# Side-chain changes in a minibinder against UPF0225 protein D7D94_09770

The target was UPF0225 protein D7D94_09770 from Actinomycetota.

Target sequence: MSFAETCPCGSGRPYPACCGALHAGARVAATPEELMRSRYSAFAKGDADYLALTWHPRTRPADLALDAATTWTGLEIVEAAGDEVSFIAHFTAPNGPGRLAETSRFARRGGRWFYVDGDVS

Starting binder sequence: HLSDYERDVLGREAYLRVRQGRIPEYYQALMNEAGVGEEEQARLRQMRAERLVQLEENFLQILREIEEQDRRERRERGEDQ

A model of the two together, with the target as the first chain:
């Protein structure tokens, strides 16, 4: 990783100073929003291990496979309140651009935040 | 059928094993960046050492907190001890 790389989450910070620290395990997310941003960056970088390890065990897919044909191109946080984060994630795929709008739910266990599930709209 | 505790432990053990490799690589990349002087490199070496030393204890503390939380939730639901 390099300080010339801007974090995919859209913070404007270098990746190592932003989500890269969380992906390496040098620190943990302090809030649902920070976790959500780090998970978006993990999708954008193809880091399935980070996604699996930050997924609540009760809801974690047995086989997480990322779609290599999808390129994530932007993240917009609509609202972050309590244990929920609403966002819009933009992407391109072979059939053209698209977006995912979701209200994600998070839970705290063992002093850490985990992604549980969400409502896609 | 796994309990919530078993699922959490299995996930965390894998996470800790992966992080043992990533933390040295992460801090080495930070120390190698242009413009990082000796004072910052010394700070980064200290942080790397602290993170590596704390990995196992942090994992054990997380397990204890999850186990305690799961026991409370099981009692509230009327399940086993």
């Amino acid at each position: 990783m390099s300080f010339a790389e801007t974090c995919p989450c859209g913070s404007g910070r270098p990746y190592p100073a932003c989500c890269g620290a969380l992906h390496a395990g040098a620190r943990v997310a302090a809030t649902p929003e920070e976790l959500m941003r780090s998970r978006y960056s993990a999708f954008a970088k193809g880091d399935a291990d980070y996604l699996a390890l930050t997924w609540h065990p009760r809801t974690r897919p047995a086989d997480l496979a990322l779609d290599a044909a999808t390129t994530w191109t932007g993240l917009e946080i609509v609202e972050a309140a309590g244990d929920e984060v609403s966002f819009i994630a933009h992407f391109t795929a072979p059939n053209g651009p698209g977006r995912l709008a979701e209200t994600s739910r998070f839970a705290r266990r063992g002093g850490r935040w985990f992604y549980v599930d969400g409502d896609v709209s | 059928h796994l309990s919530d505790y078993e699922r959490d432990v299995l996930g965390r053990e894998a996470y800790l094993r992966v992080r043992q490799g990533r933390i040295p690589e992460y801090y080495q990349a930070l120390m190698n960046e242009a413009g990082v002087g000796e004072e910052e490199q010394a700070r980064l070496r200290q942080m790397r050492a602290e993170r590596l030393v704390q990995l196992e204890e942090n994992f054990l503390q997380i397990l204890r907190e999850i186990e305690e939380q799961d026991r409370r939730e099981r009692r509230e639901r009327g399940e086993d001890q």

All structures and binding effects described here were computed, not measured.

## 1. Binder position 66

The predicted effect of changing isoleucine 66 to leucine, in helix 2, was strongly negative. Ile66 had rested against target Arg109, whereas the candidate could not be placed on the target with confidence. Side-chain shape may matter here, since the two residues differ only in branching. The starting design remained the parent.

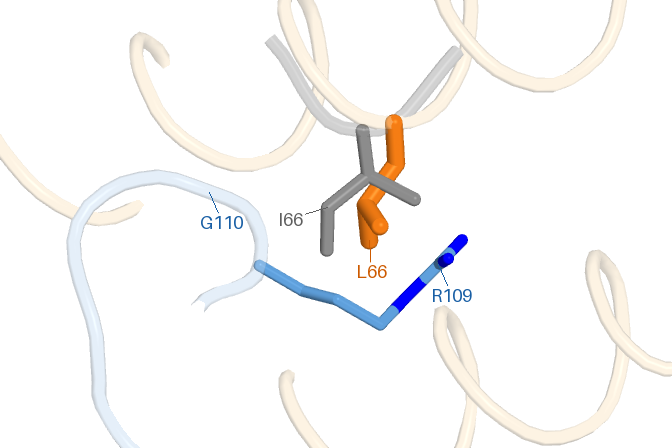
Isoleucine 66 (gray) to leucine (orange), overlaid on the parent's pose, with target Arg109 and Gly110 (blue). Here and below, any dashes link polar atoms that lie close in one sampled model; the text follows the consensus of the predictions, so the two can differ.

## 2. Binder positions 62 and 70

Taken together, isoleucine 62 to glutamate and aspartate 70 to tryptophan, both in helix 2, were predicted to favor binding strongly. Ile62 had lain against target Arg112; Glu62 formed a salt bridge with it and touched target Gly110. Binder Tyr15 also gained contact with Arg112. Asp70 had grazed target Arg109, and Trp70 made no lasting contact. Charge pairing was a plausible explanation, although neither change was tested alone. This candidate became the parent.

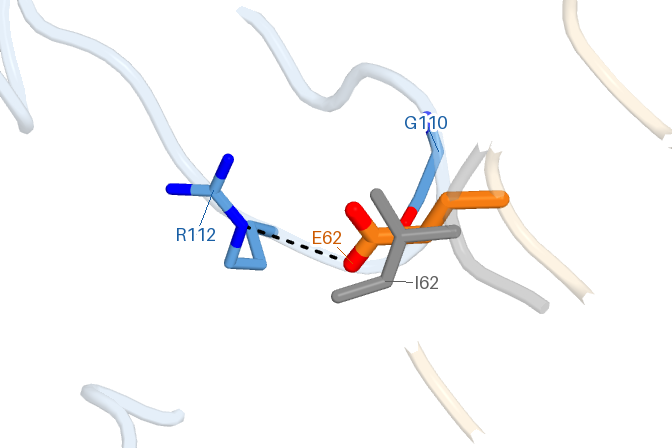
Isoleucine 62 to glutamate, with target Gly110 and Arg112.

## 3. Binder position 12

As far as predicted binding went, arginine 12 to alanine, in helix 1, was highly beneficial. Arg12 had hydrogen-bonded to the backbone of target Arg109, but held a positive charge near both that residue and target Arg112. Ala12 only brushed Arg112, while binder Asp4 and Asp8 gained contact with target Arg58, and binder Arg7 with target Pro57. Relief of repulsion probably outweighed the lost bond. The change was carried forward.

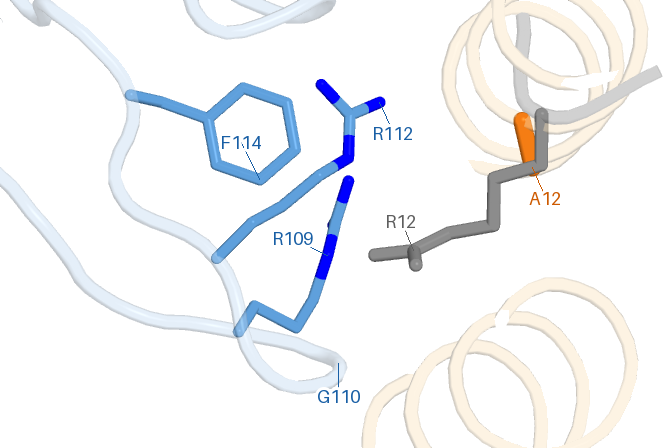
Arginine 12 to alanine, with target Arg109, Gly110, Arg112 and Phe114.

## 4. Binder positions 22 and 65

The computed effect of arginine 22 to isoleucine with glutamate 65 to aspartate was neutral. In helix 1, Ile22 kept contact with target Ala24 but lost arginine's salt bridge to target Asp47 and hydrogen bond to the target His23 backbone. Binder Arg19 gained a bond to that backbone, perhaps compensating. In helix 2, Asp65 preserved a hydrogen bond to the target Gly110 backbone. The parent was retained.

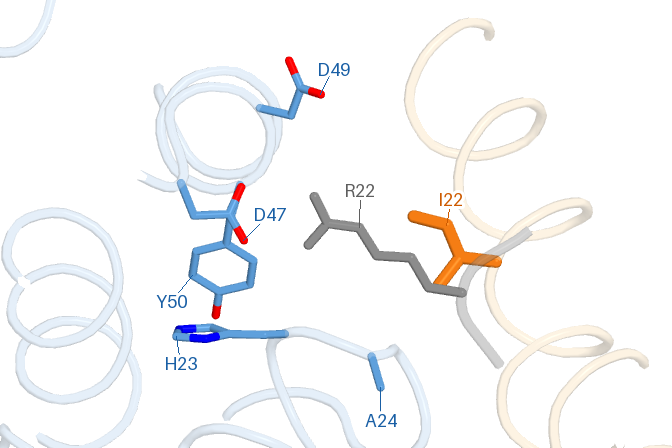
Arginine 22 to isoleucine, with target His23, Ala24 and Asp47.

## 5. Binder positions 4 and 22

As a pair, aspartate 4 to asparagine and arginine 22 to leucine appeared binding-neutral in the model. Asn4, early in helix 1, still touched target Arg58 but lacked the charge for a salt bridge. Leu22 only skimmed target His23 and Ala24, and binder Arg19 again bonded to the His23 backbone. Neither original salt bridge seemed essential, and the parent stood.

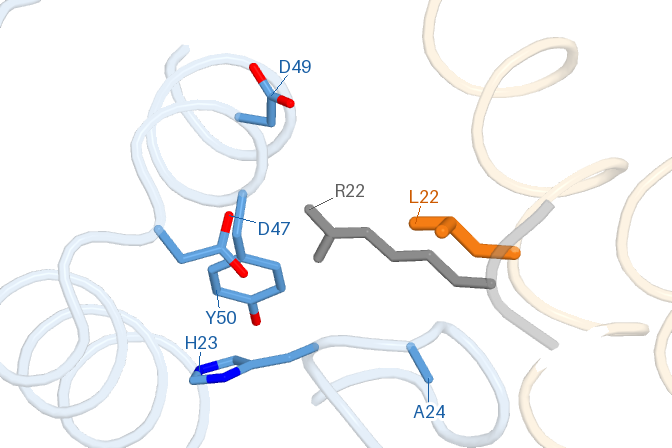
Arginine 22 to leucine, with target His23, Ala24 and Asp47.

## 6. Binder position 65

For modelled binding, glutamate 65 to leucine was neutral. Leu65 stayed against target Gly110 but gave up the backbone hydrogen bond there and the contact with target Arg109. Binder Gln69 took up both interactions, possibly offsetting the loss. The change was not kept.

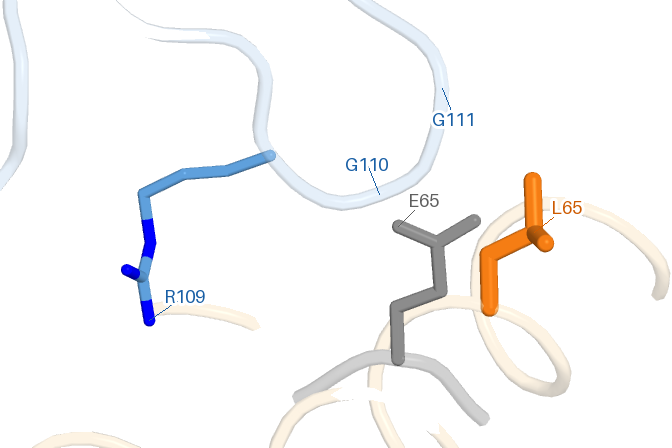
Glutamate 65 to leucine, with target Arg109, Gly110 and Gly111.

## 7. Binder position 8

The expected effect of aspartate 8 to glutamate on binding was neutral. Asp8, in helix 1, had formed salt bridges with target Arg58 and Arg109. The longer Glu8 kept only the Arg109 bridge and reached target Pro57, apparently an even trade. The parent was unchanged.

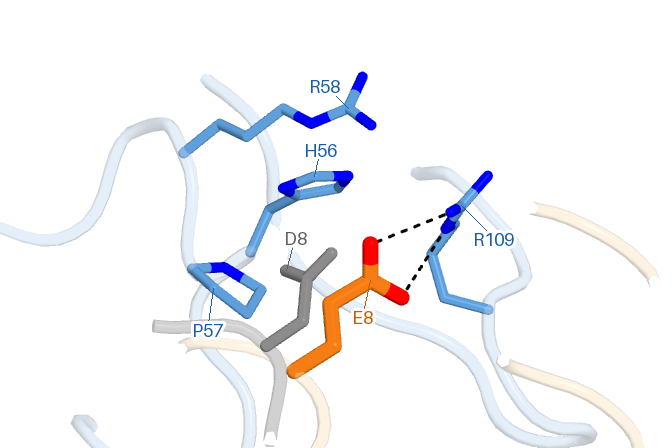
Aspartate 8 to glutamate, with target Pro57, Arg58 and Arg109.

## 8. Binder positions 33 and 69

Taken together, glutamate 33 to aspartate and glutamine 69 to glycine were predicted to be binding-neutral. Glu33, in a loop, had touched target Phe3, and Gln69, in helix 2, had hydrogen-bonded to target Arg109. Neither replacement held a stable contact, although binder Arg19 gained bonds to the target backbone at His23 and Ala24. Neither change was adopted.

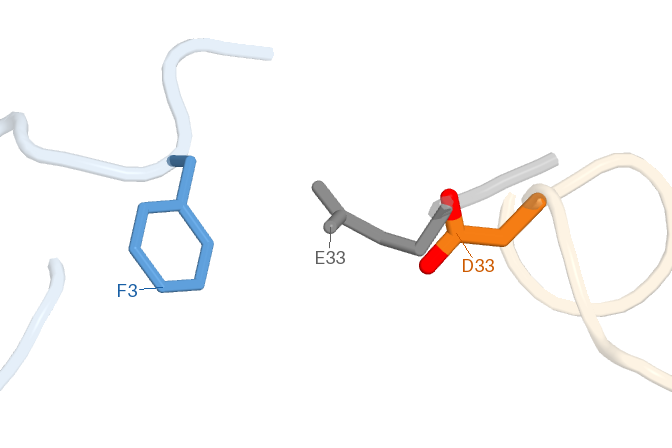
Glutamate 33 to aspartate, with target Phe3.

## 9. Binder position 27

As far as computed binding went, tyrosine 27 to phenylalanine, in helix 1, was neutral. Both rings lay against target Ala26, suggesting that the hydroxyl contributed little. The parent was retained.

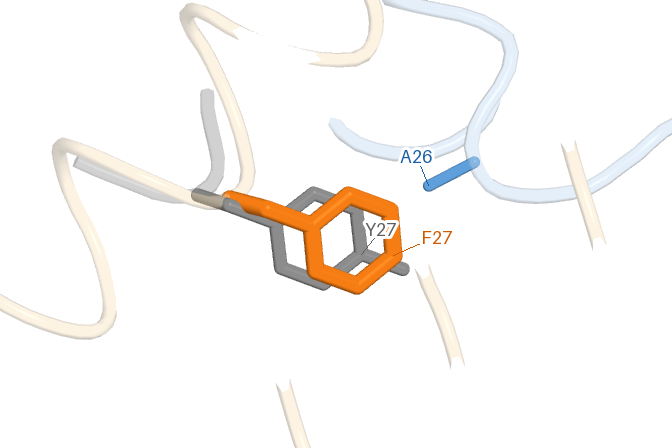
Tyrosine 27 to phenylalanine, with target Ala26.

## 10. Binder position 22

The predicted effect of arginine 22 to lysine was neutral. Lysine preserved the charge but made only glancing contact with target His23, Ala24 and Asp47. As with the other replacements here, binder Arg19 bonded to the His23 backbone and may have covered the loss. Arg22 stayed.

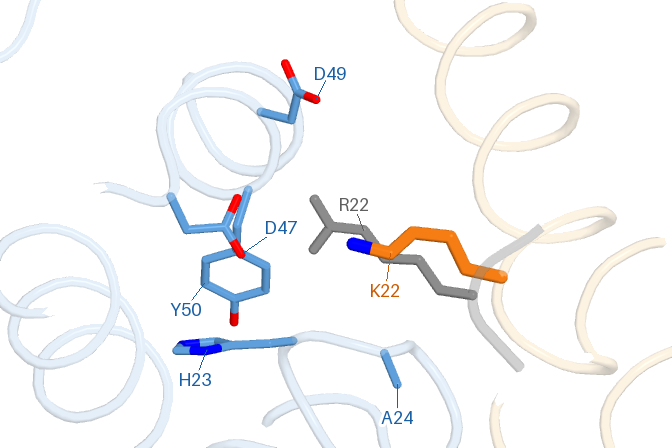
Arginine 22 to lysine, with target His23, Ala24 and Asp47.

## 11. Binder position 19

Taken on its own, arginine 19 to methionine, in helix 1, appeared to favor binding in the model. Met19 lost arginine's hydrogen bond to the target Gly25 backbone, but remained against that residue and added contact with target Tyr50. A main-chain hydrogen bond also formed between binder Ile23 and target Ala24. A flexible nonpolar side chain probably suited the aromatic neighbor. This candidate became the parent.

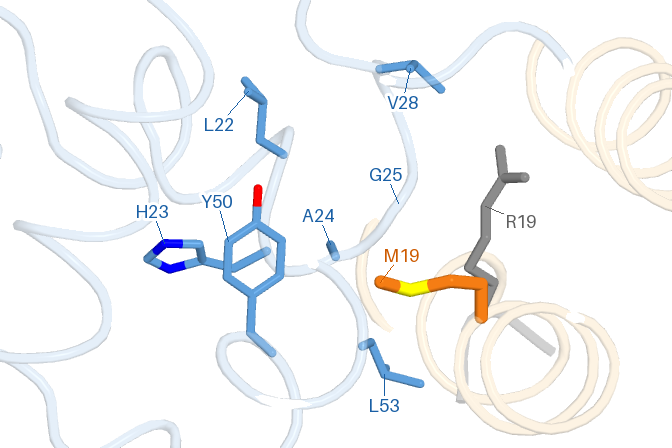
Arginine 19 to methionine, with target Ala24, Gly25, Tyr50 and Leu53.

## 12. Binder position 23

For predicted binding, isoleucine 23 to aspartate, in helix 1, was severely detrimental. Ile23 had covered target Gly25 and shared a main-chain hydrogen bond with target Ala24. No reliable pose emerged for the candidate, so the cause was uncertain, but burying a carboxylate against the target backbone would likely be costly. The change was discarded.

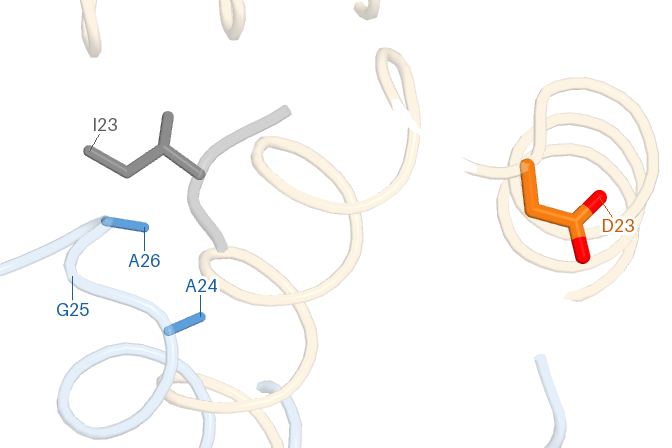
Isoleucine 23 to aspartate, overlaid on the parent's pose, with target Ala24, Gly25 and Ala26.

## 13. Binder position 33

The modelled effect of glutamate 33 to tryptophan on binding was neutral. Both side chains met target Phe3, and the large ring found no additional partner. The parent stood.

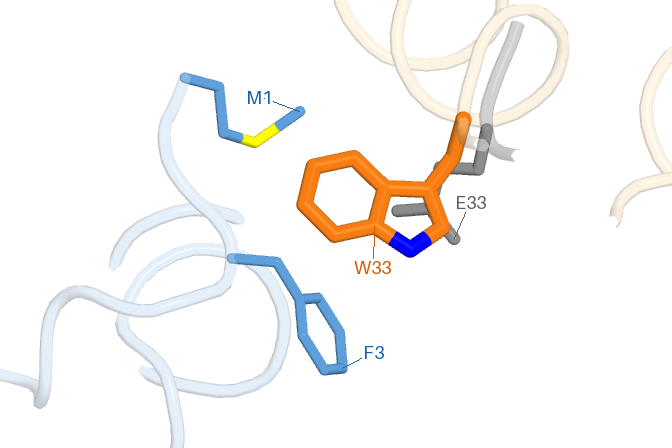
Glutamate 33 to tryptophan, with target Met1 and Phe3.

## 14. Binder position 28

By itself, glutamine 28 to methionine was predicted to be binding-neutral. Neither residue engaged the target consistently from this helix 1 site. Binder Glu33 lost contact with target Phe3 at no apparent cost. The change was not kept.

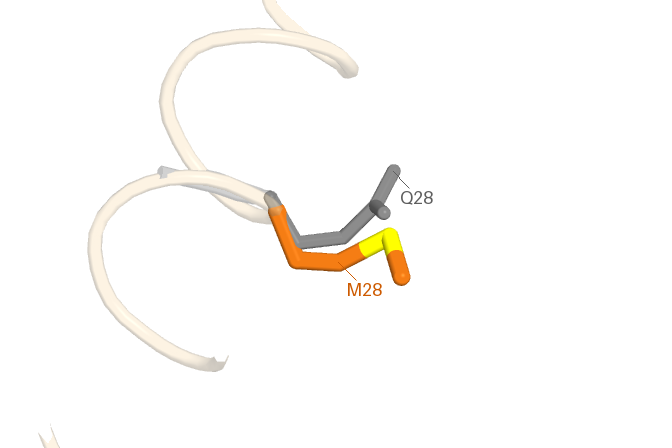
Glutamine 28 to methionine, with no target residue near enough to draw.

## 15. Binder positions 8 and 11

As far as expected binding went, aspartate 8 to glutamate with glycine 11 to serine was neutral. Glu8 this time kept the salt bridges to both target Arg58 and Arg109. Ser11, in helix 1, settled against target Pro57, which glycine had only grazed, while binder Arg7 lost its contact there. The parent was retained.

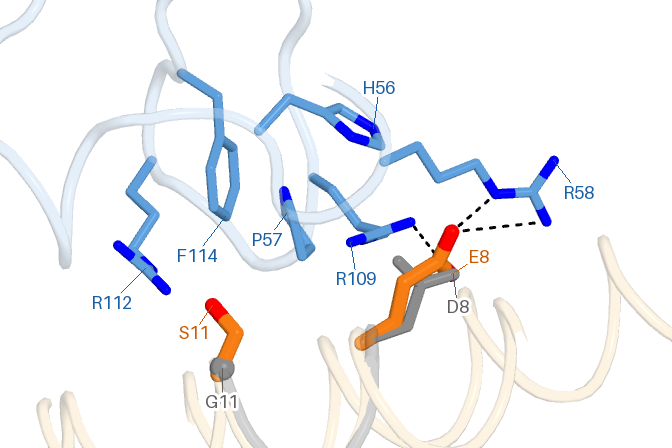
Aspartate 8 to glutamate and glycine 11 to serine, with target Pro57, Arg58, Arg109 and Arg112.

## 16. Binder position 4

The computed effect of aspartate 4 to phenylalanine was neutral. Phe4 lay against target Arg58 without the former salt bridge. As with asparagine, the charge seemed dispensable. The parent was unchanged.

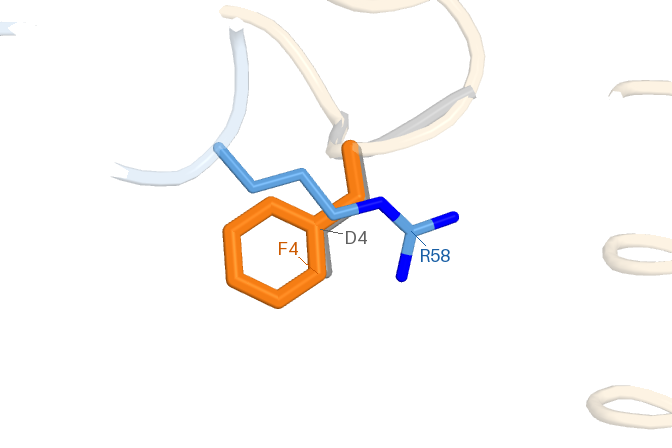
Aspartate 4 to phenylalanine, with target Arg58.

## 17. Binder positions 12 and 65

Taken together, alanine 12 to glutamine and glutamate 65 to serine were predicted to disfavor binding. Ala12 had brushed target Arg112, and Glu65 had engaged target Arg109 and the Gly110 backbone; neither replacement made a persistent contact. Binder Asp8 also lost packing against target Arg58 and Arg109, as did binder Met19 against target Tyr50. The decline could not be assigned to either change alone, and both were discarded.

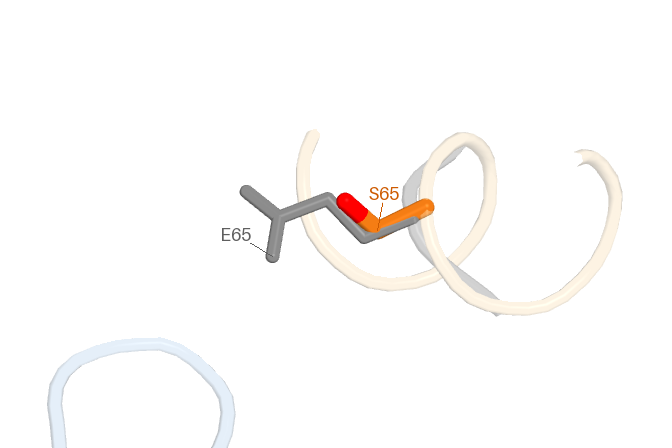
Glutamate 65 to serine, with the parent overlaid on the candidate's pose and no target residue near enough to draw.

## The best design and what the predictions favored

Candidate 11 was the best overall, with far better predicted binding than the start. It carried Ala12, Met19, Glu62 and Trp70.

Final binder sequence: HLSDYERDVLGAEAYLRVMQGRIPEYYQALMNEAGVGEEEQARLRQMRAERLVQLEENFLQELREIEEQWRRERRERGEDQ

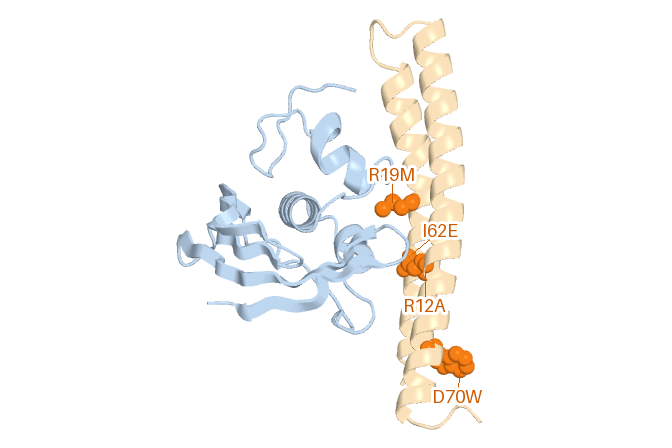
The final complex, with the target pale blue, the binder pale orange and side chains differing from the start as orange spheres.

The predictions favored an acidic binder surface opposite target Arg58, Arg109 and Arg112. Binder Asp4, Asp8, Glu62 and Glu73 supplied the salt bridges, with a small, uncharged residue at position 12 and isoleucine at 66 nearby. Elsewhere they favored nonpolar or aromatic side chains on binder helix 1: Tyr15 and Val18 against target Leu53, Met19 against target Tyr50, and Ile23, Tyr26 and Tyr27 along target Ala24 to Ala26.

Binder positions 4, 8, 22, 27, 28 and 33 tolerated the replacements tried, without predicted gain. The predictions argued against positive charge at binder position 12, aspartate at 23, leucine at 66, and glutamine at 12 combined with serine at 65.